# Editing a nanobody against a helical face of a signal recognition particle protein

The surface this nanobody covers is almost entirely helical, a mix of methionines, leucines and glycines with polar and charged side chains. The target is a signal recognition particle protein from Rhizobium sp. 60-20, possibly just one domain of it.

Target sequence: MVILTVGMLGISTPCLAKDSGNLAMQLGRTLAAEQICDLTFDPDAIANFIKKNVPENDMEFSDLVSGSTVLTQSGAQSMSASSKVAFCTQEERVAHSLGFIK

Starting nanobody (VHH): EVQLVESGGGLVQPGGSLRLSCAASGRTFSTYLVGWFRQAPGKGRELVASINDDGSTTYYPDSVEGRFTISRDNAKRMVYLQMNSLRAEDTAVYYCAALSLDGDVLGQFYWGQGTQVTVSS

The predicted pose of the binder on its target:
């Protein structure tokens, strides 16, 4: 087990961004990773995350999540194998920290 | 650090055309996905075009399909949005956004400050 913390610096920082626009962009990228990386997310965990972190009156959030998801999926078509491994490794860690997977 | 600056917005009549530009400074832009988003008054930001890192894949929602064209010139660090057959409902602030999928630049995305497009007779 490697104790080096430097390689882990990107795990939870900015992925819990405080303004709703940044959160939506981060969430959409992670949701796109479910299909890109062949992961299986818990739908109840996703719904609970949104209910807890996004005000009901934020009518802009879903558009940004959808746009970020599509944007990320468009990039997956041209990913090299190495880039895909790096992306999926990070997004799996993010999904775990958000509770979408165990 | 990457900075994005949009330009090319303005006032145009219905049926007219505009070409928006997104200029990037800082790190190599060629590895970033780019999307154009727009925000009309009182509405959220919606994606209206996206392009992958080498320009081989693009996406448009139905509302702009056939009227808008995204392109990029990685040597000049530029992304463009050609908007034709403009309608009043296209009135919005247009933003470019860049998103890296590179593992070395994890979780990073950047927004420009926006350029106003107004379609009015």
């Amino acid at each position: 087990m490697v104790i080096l913390t430097v390689g882990m610096l990107g795990i939870s920082t900015p992925c819990l961004a405080k303004d709703s626009g940044n959160l939506a962009m981060q969430l959409g990228r992670t949701l796109a990773a479910e299909q890109i990386c062949d992961l299986t997310f818990d739908p109840d965990a996703i719904a609970n995350f949104i209910k807890k972190n996004v005000p009901e009156n934020d009518m802009e959030f879903s558009d940004l999540v959808s746009g970020s998801t599509v944007l990320t999926q468009s990039g997956a078509q041209s990913m090299s194998a190495s880039s895909k491994v790096a992306f999926c490794t990070q997004e799996e860690r993010v999904a775990h920290s958000l509770g979408f997977i165990k | 650090e990457v900075q994005l600056v949009e330009s090319g917005g303005g006032l145009v009549q219905p049926g007219g055309s505009l070409r928006l530009s997104c200029a990037a400074s800082g790190r190599t832009f060629s590895t970033y996905l780019v999307g154009w988003f727009r925000q009309a008054p009182g509405k959220g930001r919606e994606l209206v075009a996206s392009i992958n890192d080498d320009g081989s894949t693009t996406y448009y929602p139905d509302s702009v399909e056939g009227r808008f064209t995204i392109s990029r010139d990685n040597a000049k660090r530029m992304v463009y949005l050609q908007m034709n057959s403009l309608r009043a409902e296209d009135t919005a602030v247009y933003y470019c956004a860049a998103l890296s999928l590179d593992g070395d630049v994890l979780g990073q995305f950047y927004w420009g400050q926006g350029t106003q497009v107004t379609v009015s007779s």

All structures here are predicted, and every verdict on binding is computed from them rather than measured. Numbering runs sequentially along each chain, with no antibody scheme. Target residues are always labelled as such, and all others belong to the nanobody. Each candidate is made from, and compared with, the best design so far, called the parent sequence.

## CDR1 and CDR3 around target Leu71 and Arg29

The first candidate combines Leu33His in CDR1 with Gly103Trp in CDR3. Leu33 rests against target Leu71 and Gly75, while Gly103 only grazes target Ala86. Predicted affinity is about the same, so neither edit is kept. His33 retains target Gly75 but loses Leu71, and the tryptophan, for all its size, merely brushes target Ala86 and Gln90. It probably buries little new surface.

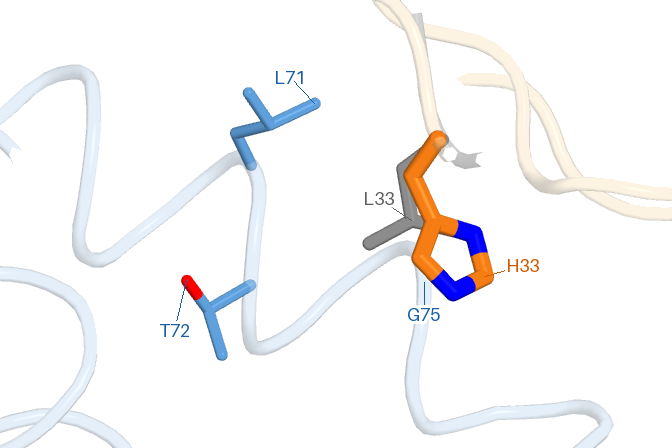
Leu33His, with the old side chain in gray, the new one in orange, and target Leu71, Thr72 and Gly75 in blue. These views use one predicted model apiece and draw its polar contacts as dashes; the text follows the consensus of the predictions, so the two can differ.

Ser100Arg replaces a CDR3 serine in faint contact with target Arg29. This candidate is predicted to bind about as tightly as the parent sequence, which stays. The backbone at position 100 now hydrogen-bonds to target Arg29, and Leu101 picks up target Thr72. The arginine side chain itself finds no partner, which may be why little changes.

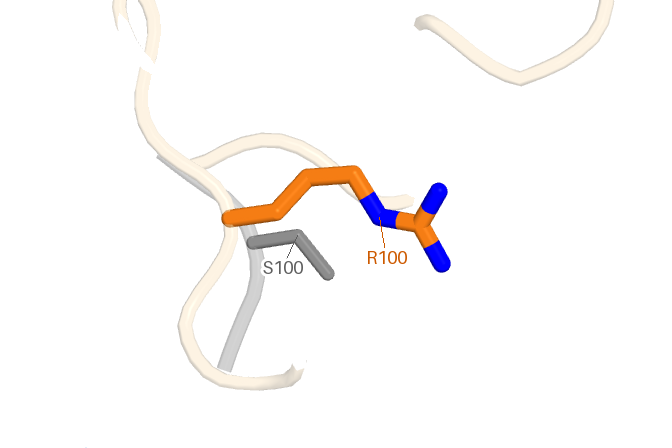
Ser100Arg, with no target residue near enough to be drawn.

Next door, Leu99Phe enlarges a side chain lying against target Arg29 and Leu71. Predicted affinity holds level, and the leucine stays. The ring keeps both contacts and adds target Met25, while Thr57 gains target Ser74. The site seems to have room for either hydrophobic residue without rewarding the larger.

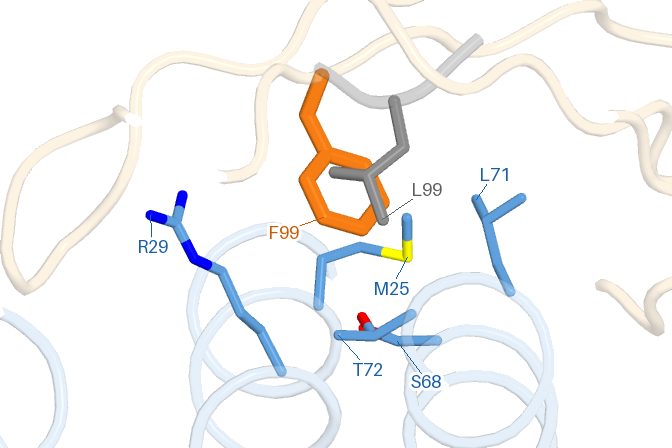
Leu99Phe among target Met25, Arg29, Ser68, Leu71 and Thr72.

## CDR2 at target Ser78

Asn52Leu changes a CDR2 residue that hydrogen-bonds to target Ser78. The candidate is predicted to bind more weakly and is dropped. Leucine settles against target Gly75, and farther off, framework Gln39 loses its hydrogen bond to target Glu60. Leucine is close to asparagine in size but has no polar group, so the likely problem is that its packing cannot replace the bond to the serine.

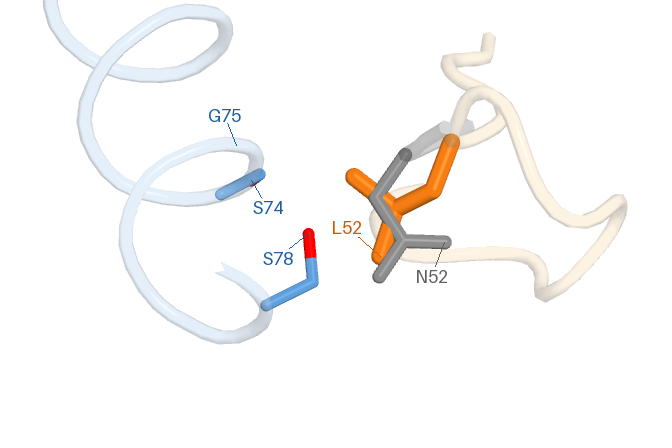
Asn52Leu beside target Ser74, Gly75 and Ser78.

## CDR3 between target Arg29 and Gln90

Gly107Arg puts a long, positive side chain where glycine only skims target Arg29. Predicted affinity is higher, and this becomes the parent sequence. Arg107 forms a salt bridge with target Glu91, hydrogen-bonds to target Thr30 and the backbone of target Gln26, and lies against target Val94. It also comes near the like charge of target Arg29. Presumably the guanidinium group, engaging two helical segments at once, more than pays for that repulsion.

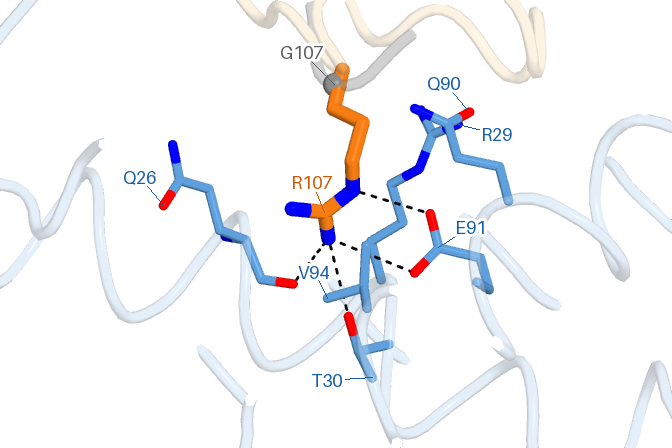
Gly107Arg with target Gln26, Arg29, Thr30, Gln90, Glu91 and Val94.

In this parent sequence Gly103 lightly touches target Gln90, and Gly103Glu gives it an acidic side chain. The result is lower predicted affinity, so glycine remains. The glutamate makes no lasting contact with the target, and the contacts alone do not explain the loss.

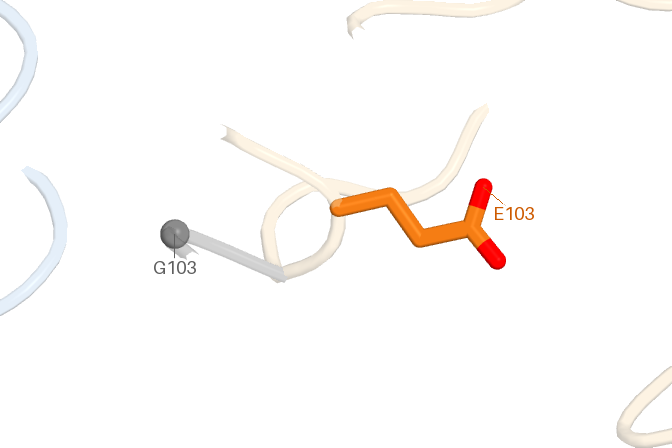
Gly103Glu, with the old binder laid onto the new pose and no target residue close enough to draw.

Ser100Tyr edits a serine whose backbone now hydrogen-bonds to target Arg29. This candidate is predicted to bind far more weakly and is discarded. The bond disappears, leaving the tyrosine in only glancing contact with that arginine. Size alone is a doubtful explanation, since arginine is tolerated here in the starting design. The rigid ring may instead disturb the loop.

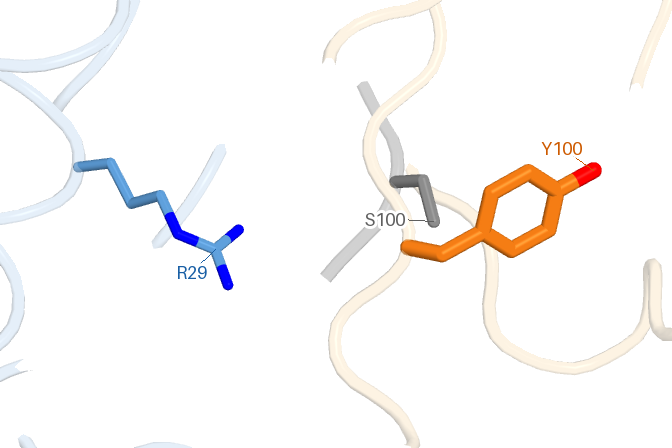
Ser100Tyr next to target Arg29.

Gly103Ser places a small polar residue at the glycine that brushes target Gln90. There is no appreciable change in predicted affinity, and the edit is not carried forward. Serine sits more fully against target Gln90, while Ser50 loses a hydrogen bond to target Ser74. The two effects may cancel, or both may be minor.

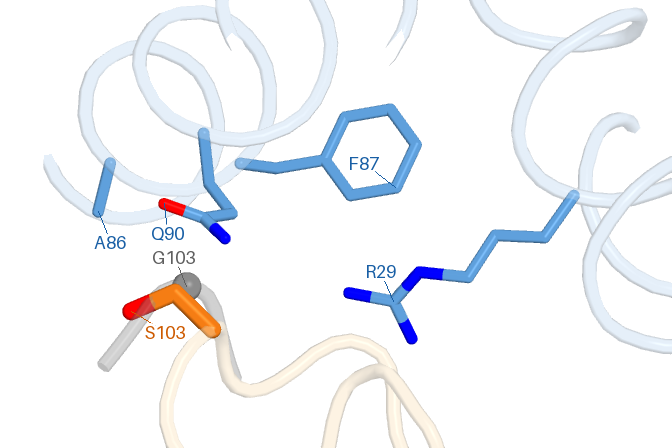
Gly103Ser near target Arg29, Ala86, Phe87 and Gln90.

## CDR2 along target Ser74 to Ser78, and CDR1

Asn52Leu comes up again, now with Arg107 present and Asn52 still bonded to target Ser78. Predicted affinity is far lower, and the edit is rejected. The model cannot place this nanobody reliably, so there are no new contacts to interpret. The direction does agree with the earlier leucine candidate.

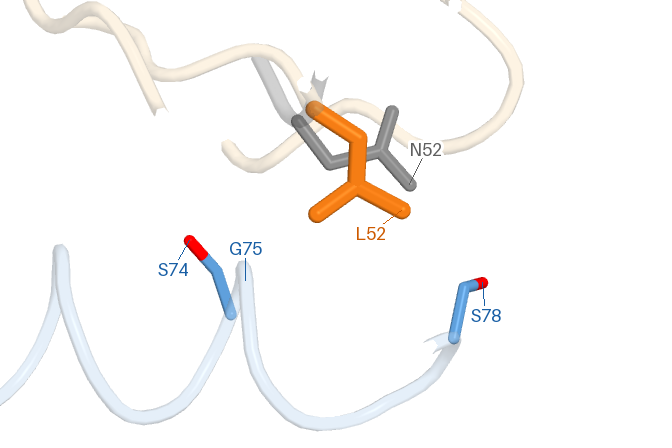
Asn52Leu in the Arg107 background, with target Ser74, Gly75 and Ser78.

Asn52Phe exchanges the same partner of target Ser78 for an aromatic ring. It too is predicted to bind far more weakly, and Asn52 stays. Again no trustworthy binding geometry emerges. Both hydrophobic replacements fare poorly, which suggests that the asparagine's hydrogen bond matters.

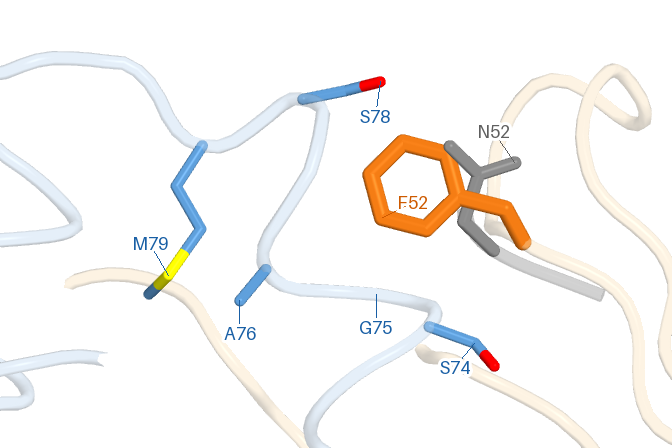
Asn52Phe with target Ser74, Gly75, Ala76, Ser78 and Met79.

Thr57Ile alters a CDR2 residue in marginal contact with target Ser74, Gln77 and Ser78. The candidate is predicted to bind more tightly, so Ile57 joins Arg107 in the parent sequence. Isoleucine nestles against target Gln77 and Ser78, although Ser50 loses its bond to target Ser74. It keeps threonine's branched shape while adding nonpolar reach, which probably turns a loose contact into useful packing. Even polar residues offer carbon atoms to lean on.

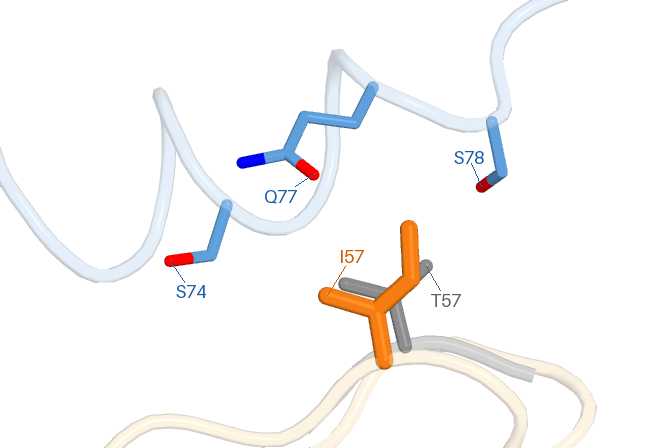
Thr57Ile alongside target Ser74, Gln77 and Ser78.

In CDR1, Thr31Asp adds a negative charge at a position with no consistent target contact. Predicted affinity is essentially unchanged, and threonine is retained. Aspartate finds no partner either, as one would expect outside the interface.

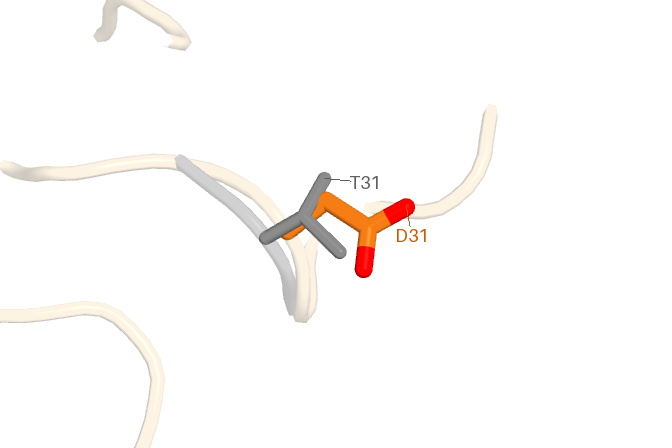
Thr31Asp, with no target residue within drawing range.

## CDR3 and position 33 across the target helices

Arg107Thr shortens the residue that bonds to target Gln26, Thr30 and Glu91 and lies along target Arg29, Gln90 and Val94. Predicted affinity is lower, so arginine stays. Threonine has no stable hold on the target, and Phe109 also loses target Asn22. A short, neutral side chain apparently cannot span this site or stand in for the salt bridge.

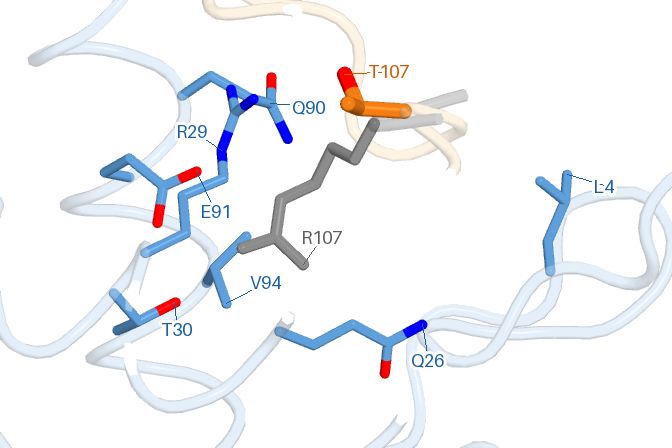
Arg107Thr with nearby target residues including Gln26, Arg29, Thr30 and Glu91.

The next candidate pairs Leu101Trp with Arg107His. Leu101 sits among target Gly75, Ala76, Met79 and Phe87, while Arg107 holds its network around target Glu91. The pair is predicted to bind far more weakly and is set aside. Tryptophan keeps the leucine's contacts and adds target Thr72, and Val105 gains target Gln90, but histidine makes no persistent contact. Losing the arginine is a plausible cause, though the tryptophan's share cannot be separated out.

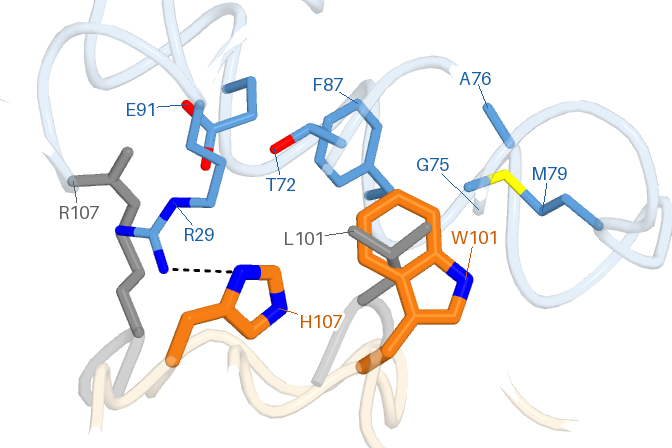
Leu101Trp and Arg107His with target residues including Arg29, Thr72, Met79, Phe87 and Glu91.

Leu33Gln arrives together with Gln108Tyr. Leu33 contacts target Leu71 and Gly75, whereas Gln108 has no regular partner on the target. Predicted affinity comes out far lower, and the parent sequence stands. Gln33 keeps both contacts, and Tyr108 presses on target Arg29 and Gln90, hydrogen-bonding to the latter. Meanwhile Arg107 loses its bond to the target Gln26 backbone and its packing with target Arg29. The tyrosine may be crowding the arginine, but neither edit is tested alone.

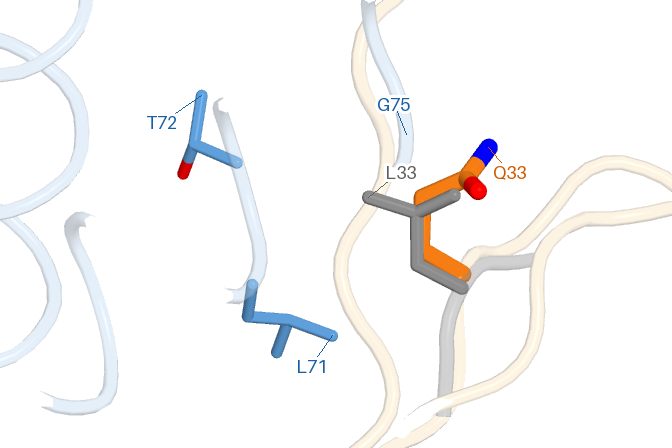
Leu33Gln facing target Leu71, Thr72 and Gly75.

Leu33Gln is then combined with Phe109Pro, changing the leucine on target Leu71 and Gly75 and the phenylalanine on target Asn22 and Met25. This candidate is predicted to bind more tightly, and both edits enter the parent sequence. Gln33 touches only target Leu71, Pro109 keeps the phenylalanine's partners, and Leu99 loses target Leu71. These contacts do not explain the gain. Proline might stiffen CDR3 in a suitable shape, but the credit belongs to the pair.

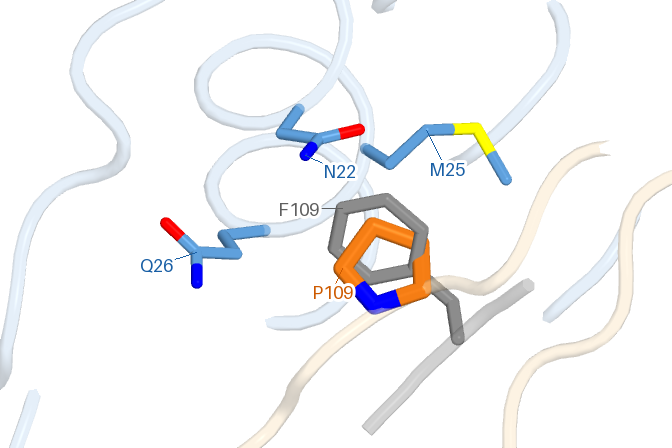
Phe109Pro beside target Asn22, Met25 and Gln26.

Gly103Asp and Asp104Phe alter adjacent loop residues. Both originals skim target Arg29 and Gln90, and the glycine also grazes target Ala86. Predicted affinity stays about where it is, so neither edit is adopted. Phe104 lies on target Ala86, Phe87 and Gln90. The backbones of Asp103 and Leu101 gain bonds to target Arg29 as that of Asp102 loses one, and Gln108 takes over target Asn22 from Pro109, among other shifts. The loop seems to trade contacts without net benefit.

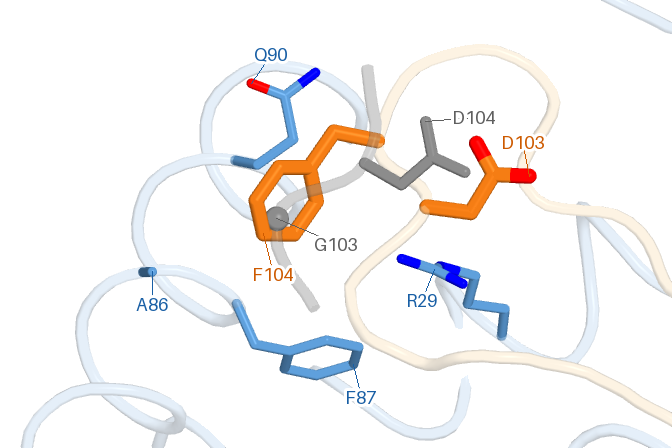
Gly103Asp and Asp104Phe with target Arg29, Ala86, Phe87 and Gln90.

Arg107Thr recurs in the parent sequence carrying Gln33 and Pro109, where the arginine still links target Gln26, Thr30 and Glu91. This time predicted affinity is far lower, and arginine is again retained. Threonine manages only a bond from its backbone to target Gln26, and Leu101 loses target Ala76. A loss in both backgrounds supports the idea that arginine's reach and charge are what count.

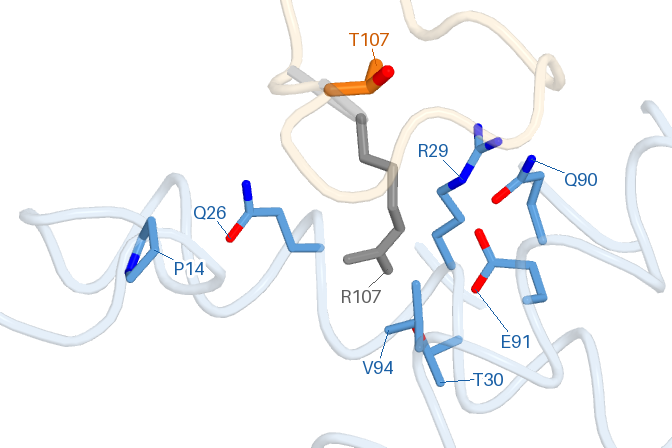
Arg107Thr in the Gln33 and Pro109 background, with target residues including Gln26, Thr30, Glu91 and Val94.

Leu99Phe with Asp104Phe introduces two rings, where Leu99 leans on target Arg29 and Asp104 brushes target Arg29 and Gln90. The candidate is predicted to bind about equally well and is not kept. Phe99 contacts target Met25, Gln26 and Arg29, and Phe104 reaches target Ala86. However, Phe37 loses target Leu71 and the Asp102 backbone loses its bond to target Arg29, possibly offsetting the added packing.

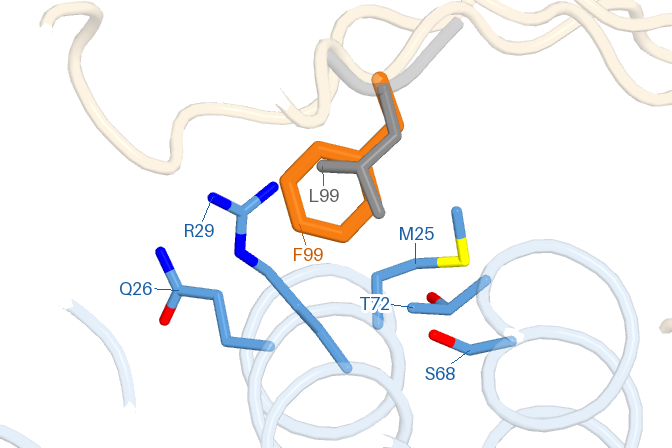
Leu99Phe with target Met25, Gln26, Arg29, Ser68 and Thr72.

## The whole interface

The best design carries Leu33Gln, Thr57Ile, Gly107Arg and Phe109Pro. It is predicted to bind far more tightly than the starting nanobody, with moderate confidence in the modelled interface.

Final nanobody: EVQLVESGGGLVQPGGSLRLSCAASGRTFSTYQVGWFRQAPGKGRELVASINDDGSITYYPDSVEGRFTISRDNAKRMVYLQMNSLRAEDTAVYYCAALSLDGDVLRQPYWGQGTQVTVSS

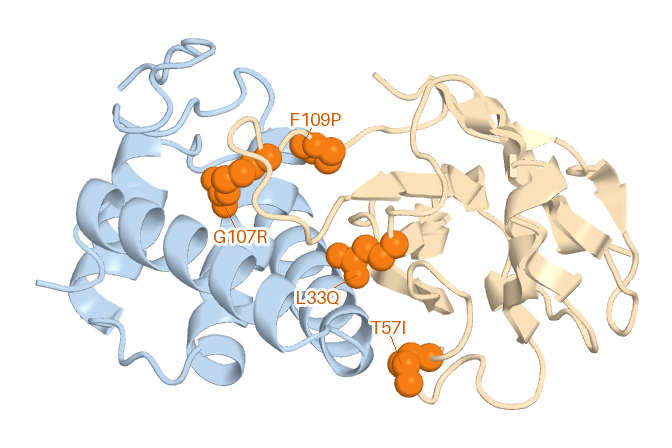
The final complex, with the target in pale blue, the binder in pale orange, and side chains that differ from the start as orange spheres.

The predictions favor a long, positive hydrogen-bond donor at position 107, where arginine reaches target Gln26, Thr30 and Glu91. In CDR2 they favor two different chemistries around target Ser78: asparagine at 52 to hydrogen-bond with it, and nonpolar isoleucine at 57 to lie against it and target Gln77. Gln33 and Pro109 are supported only as a pair.

Much of the remaining interface is hydrophobic. Leu101 covers the patch around target Met79 and Phe87, while framework Phe37, Leu47, Tyr59 and Trp111 cover target Met25, Leu64, Gly67, Val70 and Leu71. None is edited alone, so the case for keeping them rests on their modelled contacts.

The predictions argue against hydrophobic replacements at 52, shorter residues at 107, tyrosine at 100, glutamate at 103, and the pairing of Tyr108 with Gln33. Aromatic rings at 99 and 104 add contacts without raising predicted affinity. On this surface, the favored designs keep the polar links to target Ser78, Thr30 and Glu91, along with CDR3's backbone bonds to target Arg29, and fit their packing around them.